# Shaping a minibinder against DrrA

The target was the daunorubicin/doxorubicin resistance ATP-binding protein DrrA, from Eubacteriales.

Target sequence: MENAIEIRHLTKDYGSFKLDDVTFDVPMGTVVGLIGENGAGKSTTIKCILNLIRRDGGEIVLLGRDNITGEREAKEEIGVVLDESTFHDTLRSGDVGKILRKIYKNWDQRFFEQLLKKFDLPEKKTVKDYSRGMKMKLSIAAALAARPRLLILDEATGGLDPVVRDEILDQFLNFVQDEDHAILISSHITTDLEKAADYVVYLHKGRVALQGAKDELLEEYGRLVCGRADLDKVDRAFLVGVRESQFSCEALVRDREKFVRLYPELTVDRVTLDEIMVFTAKGDVAS

Starting binder: MTREEIKKLVKENKDKLTEVLLKATENDDIEKVKFLFWFIYFHDDYFEDERYDPKGEEILSLLDE

This is the structural model for those sequences.
């Protein structure tokens, strides 16, 4: 199986917002980062994948099964952490283990107990008494202990202290060392995805605005800072987005290597994923 | 029963449904465990689309246990 998730022409129409022809893959053995501003469709896409929200069109294949007709079988191999996903307040961590052992045939109780200890999650308290960060750590521990082939994570590292977040990102990188495993992760913390993701998918206004190998995207684009006169000389085919001030212009340029060869007098800096997002959003105006 | 009434019923009885889930776990009732687990934690999303069965009769039956 080449892809853990295959999404083709995904459509979901809420009237005021829609996913429009969202198409991407999550290859086995990789971490795919789903990025975008709030309201761009990240959580809607994840919920459509999980059939928590019924798609209006397109196709979604999970671990070789249609996400709707094969939902039951696919979910036995998928670990899920959602931002609003918490276990009910009356449960203790031991109860979570008992329940999930009946759901997941590969449930690893010893590993679950090791993760609970590592995350310092008290076994005698109910979830009611957990902080939001503790609830998230419990969800992550449960998802990992299920020994899934696919992890789907929606904003799962938010609200964690930097040391715990770094440890969790390391767990994810170790998880995909197995080429039969994959991760789809959304995060607004773009530096985490610069560290952990092999591929990124940028959603903007319900569409895939760009996607590709993370390192290739960071190499393909550059940030141009110049005067207006110099910007006027630039072939506009290179310009994704422009921001002007009284004394300078700032632009995201594509095809950086070719751009530098054609305009060697202009300075082009390296970009971050955050900058690609910001200028791509502004590029709606330049298109 | 309307979708909103079923949504409210589940929300108000989450403690009882969780007790039913734990009993189903003890009794090795795998299908009931799977239904309750996914429905209890994700039910709000199920009510946003009329194409999903809101499972009102199943919920009422489970609450009578």
């Amino acid at each position: 199986m080449e892809n853990a998730i295959e999404i083709r022409h995904l459509t979901k129409d809420y009237g005021s917002f829609k996913l429009d022809d969202v198409t991407f893959d999550v290859p086995m053995g990789t971490v795919v980062g789903l990025i975008g501003e709030n309201g761009a469709g990240k959580s809607t896409t994840i919920k459509c994948i999980l059939n928590l929200i019924r798609r209006d069109g397109g196709e979604i294949v999970l671990l070789g099964r249609d996400n709707i007709t094969g939902e039951r079988e696919a979910k036995e191999e998928i670990g899920v952490v959602l931002d609003e996903s918490t276990f009910h307040d009356t449960l203790r961590s031991g109860d979570v283990g008992k329940i999930l052992r009946k759901i997941y045939k590969n449930w690893d109780q010893r590993f679950f107990e090791q993760l609970l200890k590592k995350f310092d999650l008290p076994e005698k308290k109910t979830v009611k008494d957990y902080s939001r960060g503790m609830k998230m750590k419990l969800s992550i521990a449960a998802a990992l202990a299920a020994r899934p082939r696919l992890l789907i994570l929606d904003e799962a590292t938010g609200g964690l202290d930097p040391v715990v977040r770094d440890e969790i990102l390391d767990q994810f990188l170790n998880f995909v060392q197995d080429e039969d495993h994959a991760i789809l992760i959304s995060s607004h913390i773009t530096t985490d995805l610069e560290k952990a993701a092999d591929y990124v998918v940028y959603l903007h206004k319900g569409r895939v605005a760009l996607q590709g190998a993370k390192d290739e995207l960071l190499e393909e684009y550059g940030r141009l800072v110049c005067g207006r006169a110099d910007l006027d000389k630039v072939d506009r085919a290179f310009l994704v987005g422009v921001r002007e001030s009284q004394f300078s212009c700032e632009a995201l340029v594509r095809d950086r290597e070719k751009f530098v060869r054609l305009y060697p007098e202009l300075t082009v800096d390296r970009v971050t994923l955050d900058e690609i997002m910001v200028f791509t959003a502004k590029g709606d105006v330049a298109s | 029963m309307t979708r909103e009434e079923i949504k409210k019923l589940v929300k108000e009885n989450k403690d009882k449904l969780t007790e039913v889930l734990l009993k189903a776990t003890e009794n090795d009732d795998i299908e009931k465990v799977k239904f309750l687990f996914w429905f209890i934690y994700f039910h709000d999303d199920y009510f946003e689309d009329e194409r999903y069965d809101p499972k009102g009769e199943e919920i009422l039956s489970l609450l009578d246990e």

Every structure and outcome here was predicted by computation, and none was measured in an assay.

## The first helix and the outer contacts

After L22I, E31D and D49E, the predicted affinity was lower than that of the starting binder, our template. L22, in the first helix, had touched target L91, D95 and I99; isoleucine reached only L91. The shorter D31 lost the salt bridge to target R72, while E49 preserved the one to target K12. Either loss could have mattered.

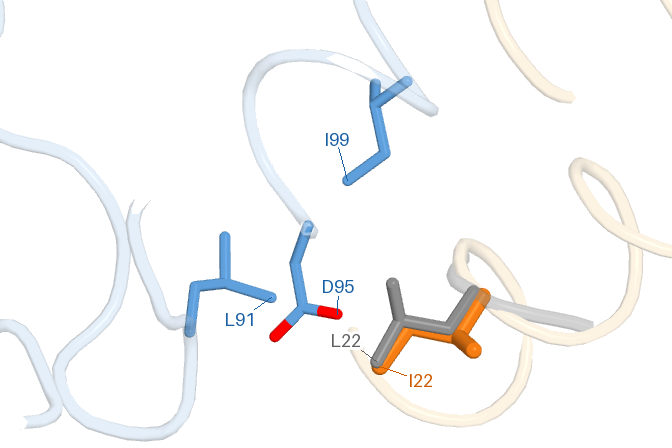
L22I beside target L91, D95 and I99, with the old side chain gray, the new one orange and target residues blue. In every panel, a dashed line is a polar contact in that particular model; the text goes by what most predictions agree on, which may be fewer bonds.

Next came K14L, Y41R and D49F, and the modelled hold was about the same. L14 still lay against target H88. In the second helix, R41 stayed on target F87 and traded contacts with T86 and H88 for backbone hydrogen bonds at V80 and S85. F49 exchanged its salt bridge for packing against target N51 and R54. Gains and losses may have balanced.

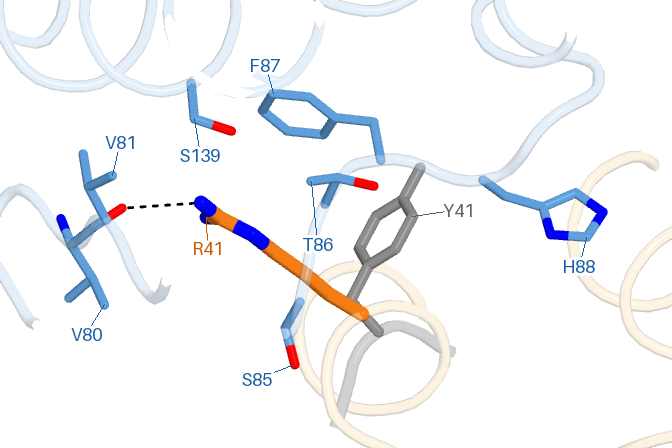
Y41R with target V80, S85, T86, F87 and H88.

## The binder's loop around position 51

We altered the binder with D15E and R51Y, and its predicted grip loosened. E15 touched target H88 without the aspartate's hydrogen bond. R51 had formed a salt bridge with target D56 and both lain along R54 and bonded to its backbone. Tyrosine found no lasting contact, and neighboring Y52 lost bonds to the target too.

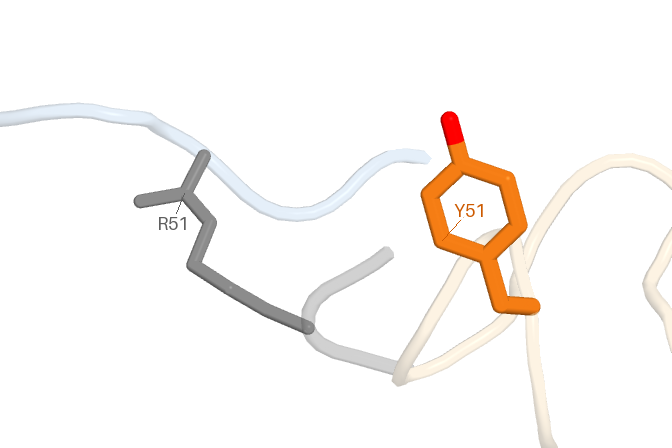
R51Y, with the old binder laid onto the new pose and no target residue near enough to draw.

The D15E, L21Y and R51L mutant was predicted to engage the target far less strongly than the template. E15 lost the H88 bond and only grazed target T90, while L51 let go of the target. Y21 still met target I99, but its bulk may have disturbed the first helix, whose contacts shifted.

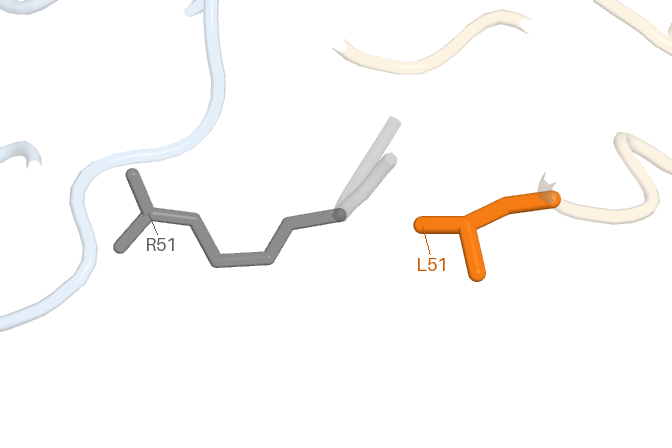
R51L, with the old binder overlaid on the new pose and no target residue in range.

When we assessed L21F with R51E, computed binding was far weaker than the template's. F21 kept target I99, yet the first helix's contacts slipped again, including D15's bond to target H88. E51 made no stable contact, plausibly because an acid cannot replace arginine as a partner for target D56.

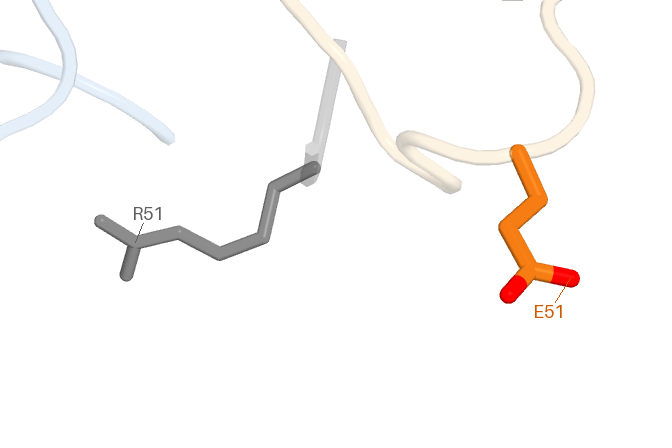
R51E, with the old binder placed on the new pose and no target residue close enough to show.

## The helical face

After L22P, F37Y and Y46V, predicted affinity was much lower. Proline, which tends to break helices, gave up all of L22's contacts. Y37 retained target L100 and I103 but lost F87, perhaps because a hydroxyl suited this hydrophobic patch poorly. V46 lost only glancing contacts. The blame could not be pinned on any single change.

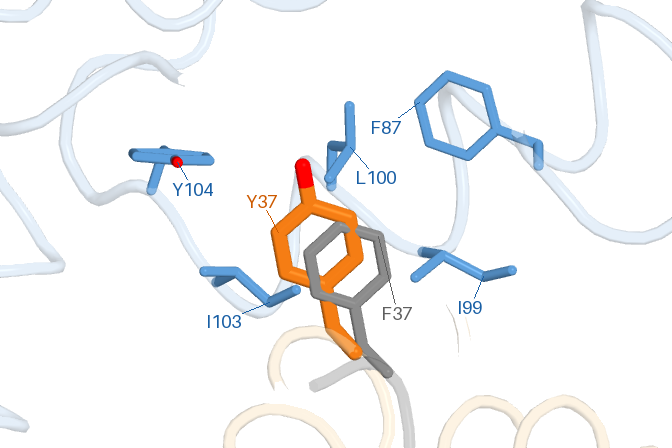
F37Y among target F87, I99, L100, I103 and Y104.

With Y41F, F47E and Y52E, the modelled hold was neither clearly tighter nor looser. F41 stayed on target T86 and F87, swapping H88 for S85. Y52 had bonded to target N51 and R54, whereas E52 merely brushed R54. Binder position 47, previously unengaged, may have compensated: its glutamate paired with target K12 and bonded to the R54 backbone.

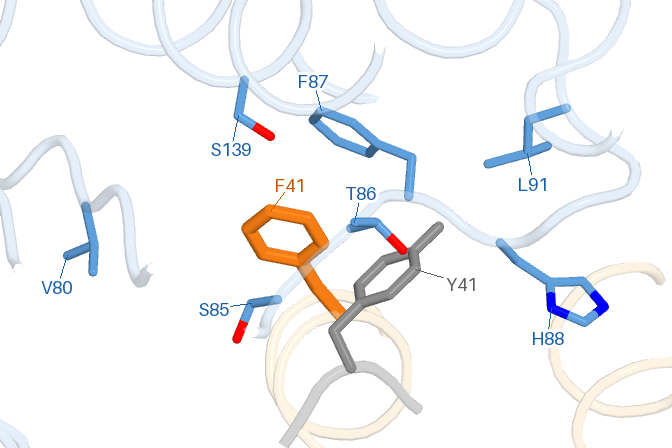
Y41F beside target S85, T86, F87 and H88.

The binder then received E31L and D45E, which loosened its predicted grip. Uncharged L31 forfeited the salt bridge to target R72. E45 kept the aspartate's pairing with target K47 and also reached L52, but binder R51 lost target D56. The lost charge pairs offered a possible explanation.

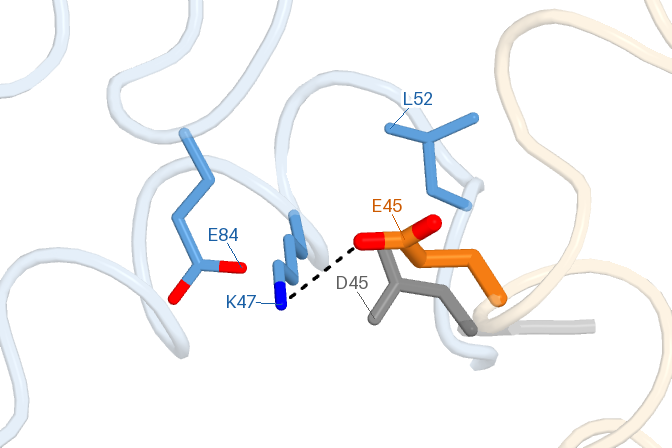
D45E with target K47, L52 and E84.

The D15E, V33A and K34Y mutant engaged the target far less strongly than the template in the prediction. E15 again lacked the H88 hydrogen bond. V33 and K34, in the second helix, had both leaned on target I103; alanine hardly reached it, and tyrosine lay against target R72 instead. K34's salt bridge to target E76 also disappeared, so polar and hydrophobic contacts suffered together.

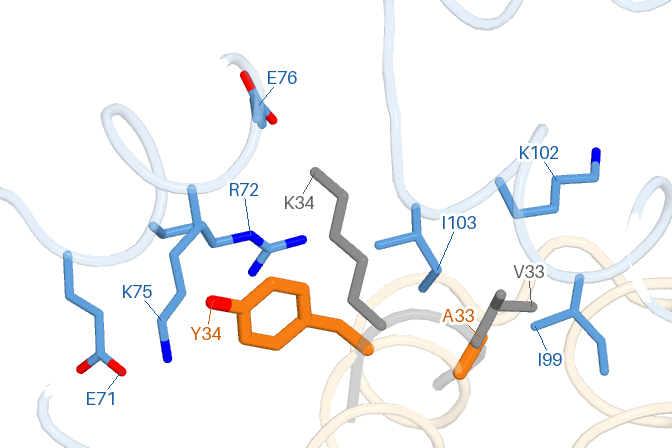
K34Y and V33A near target R72, E76 and I103.

For W38R, D45G and D49P, computed binding was weaker than the template's. W38 had rested on target K75, while R38 brought positive charge near target R72. G45 and P49 abandoned the salt bridges to target K47 and K12. The whole pose shifted, possibly through repulsion combined with lost anchors.

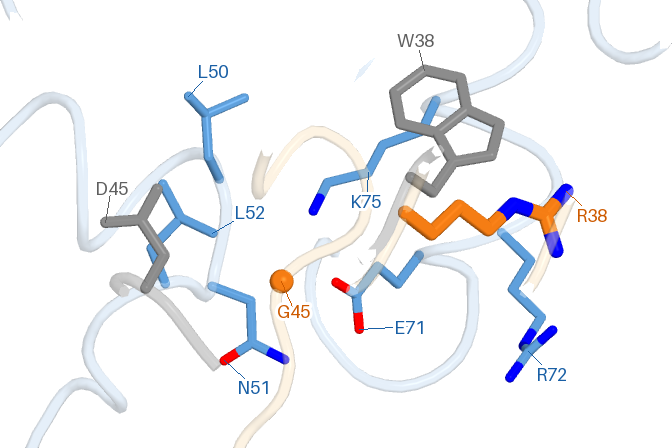
D45G and W38R, with the old binder laid onto the new pose, near target L52, R72 and K75.

## The rim of the site

After K14G and R51F, predicted affinity was about the same. G14 scarcely touched target H88, suggesting that the lysine's contact was dispensable. F51 lost the salt bridge to target D56 but, unlike the earlier replacements, stayed against R54. That packing may have mattered more than the charge.

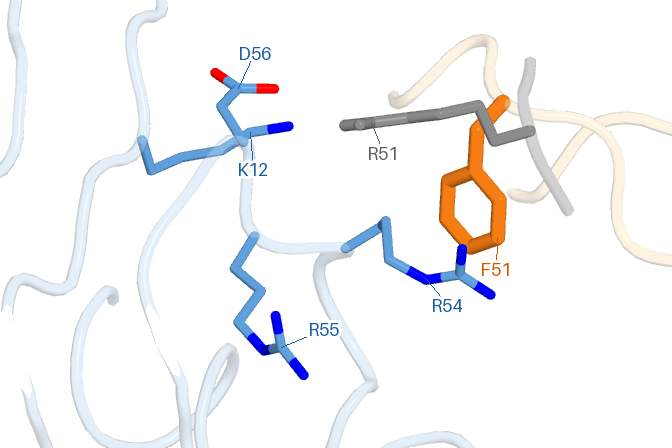
R51F with target K12, R54, R55 and D56.

We turned to D28Q and V33M, and the modelled hold was far looser. D28, in the loop between the helices, had formed a salt bridge with target K102, which neutral glutamine only skimmed. The longer M33 moved from target I103 to I99 and K102. As with alanine, losing valine's fit against I103 accompanied a large drop, though neither change was tested alone.

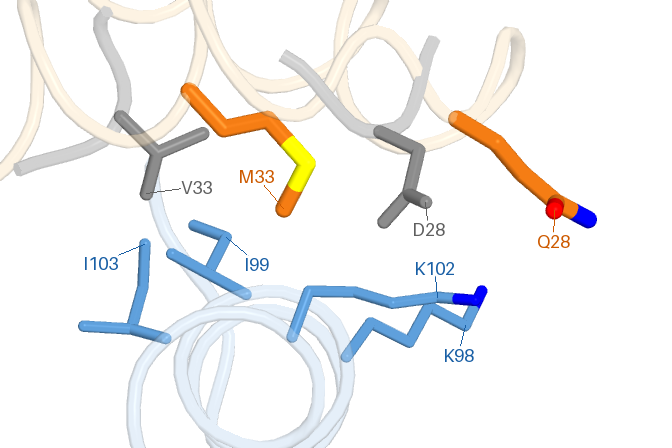
V33M and D28Q beside target K98, I99, K102 and I103.

## The second helix and its neighbors

The binder was altered by K14M and W38F, and its predicted grip tightened. M14 touched target H88 as lysine had. F38 kept tryptophan's contact with target K75 and added I103, while binder F37 gained target I99. The smaller ring may have let the hydrophobic surfaces settle together, although the credit could not be divided. This mutant became the template.

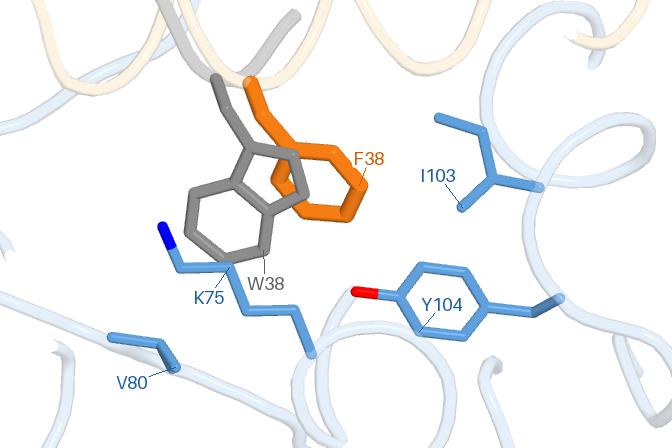
W38F among target K75, V80, I103 and Y104.

The Y41L and Y46F mutant was predicted to engage the target about as strongly as this new template. L41 kept target S85 and T86 but lost F87. F46 remained on target L52, without the hydroxyl that had bonded to target K75. Neither tyrosine appeared essential, and we kept the template.

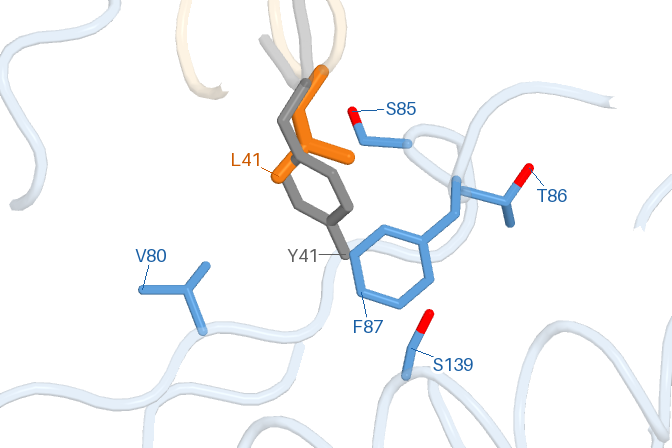
Y41L with target V80, S85, T86 and F87.

Assessing D15L with F42L, we found computed binding far weaker than the template's. L15 touched target H88 but could not hydrogen-bond to it. F42 had spanned target L52, V80 and L82; leucine lost L82 and met K75 instead, perhaps underfilling this hydrophobic patch. Binder D45 also lost its salt bridge to target K47.

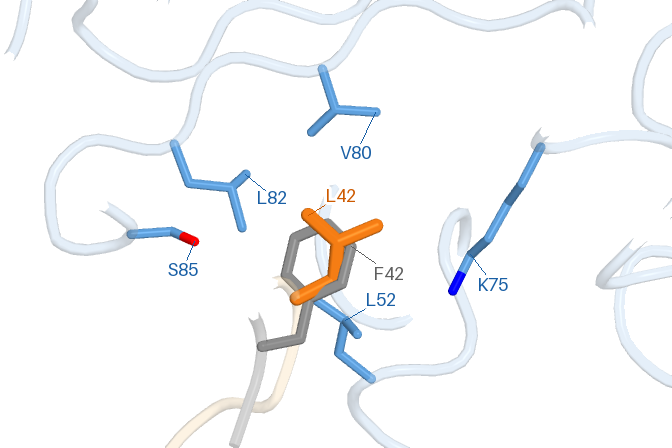
F42L among target L52, K75, V80 and L82.

After T25V, F35T and D45S, predicted affinity was higher. V25 retained threonine's contacts with target K98, I99 and K102, offering a more hydrophobic surface. Position 35 had no lasting target contact either way. D45 had paired with target K47 but sat near the like-charged E84. Serine hydrogen-bonded to E84 instead, and binder E48 came against K47. Relief of repulsion was a plausible contributor, and all three changes were carried forward.

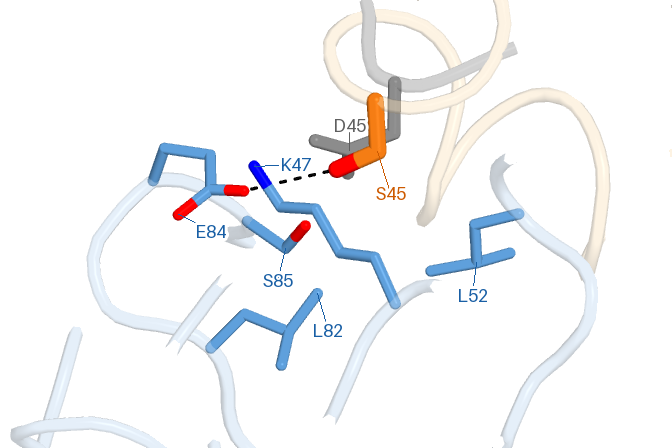
D45S with target K47, L52 and E84.

## What DrrA asked of a binder

That mutant was the best overall, predicted to bind better than the start, with a confidently modelled interface. It carried K14M, T25V, F35T, W38F and D45S.

Final binder: MTREEIKKLVKENMDKLTEVLLKAVENDDIEKVKTLFFFIYFHDSYFEDERYDPKGEEILSLLDE

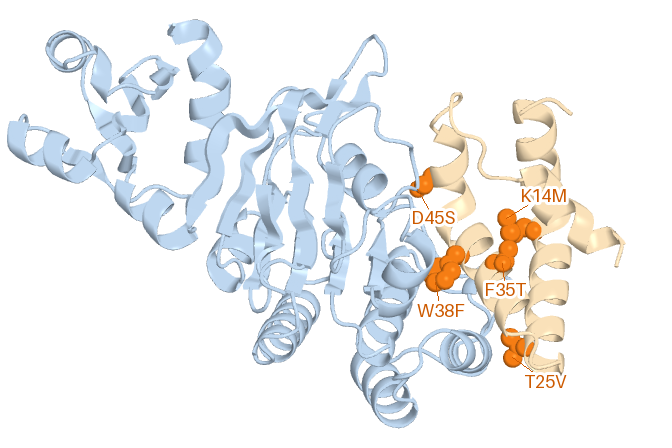
The final complex, with the target pale blue, the binder pale orange and side chains that differ from the start as orange spheres.

Because changes always came in groups, each preference remained an inference. The predictions favored a closely fitted hydrophobic face: binder L21, L22 and V25 around target I99, V33 against I103, and phenylalanines at 37, 38 and 42 across the surface containing target F87, L100, I103, V80 and L82.

Around that face, they favored binder D15 bonding to target H88, with D28, E31 and K34 opposite target K102, R72 and E76. A small polar serine suited position 45, between target K47 and E84, and position 51 did best with a side chain that stayed against target R54. Binder positions 14 and 41 tolerated varied chemistry.

The predictions argued against aromatic rings at binder position 21, proline at 22, resizing V33, arginine at 38, shrinking F42, and giving up the hydrogen bond from D15.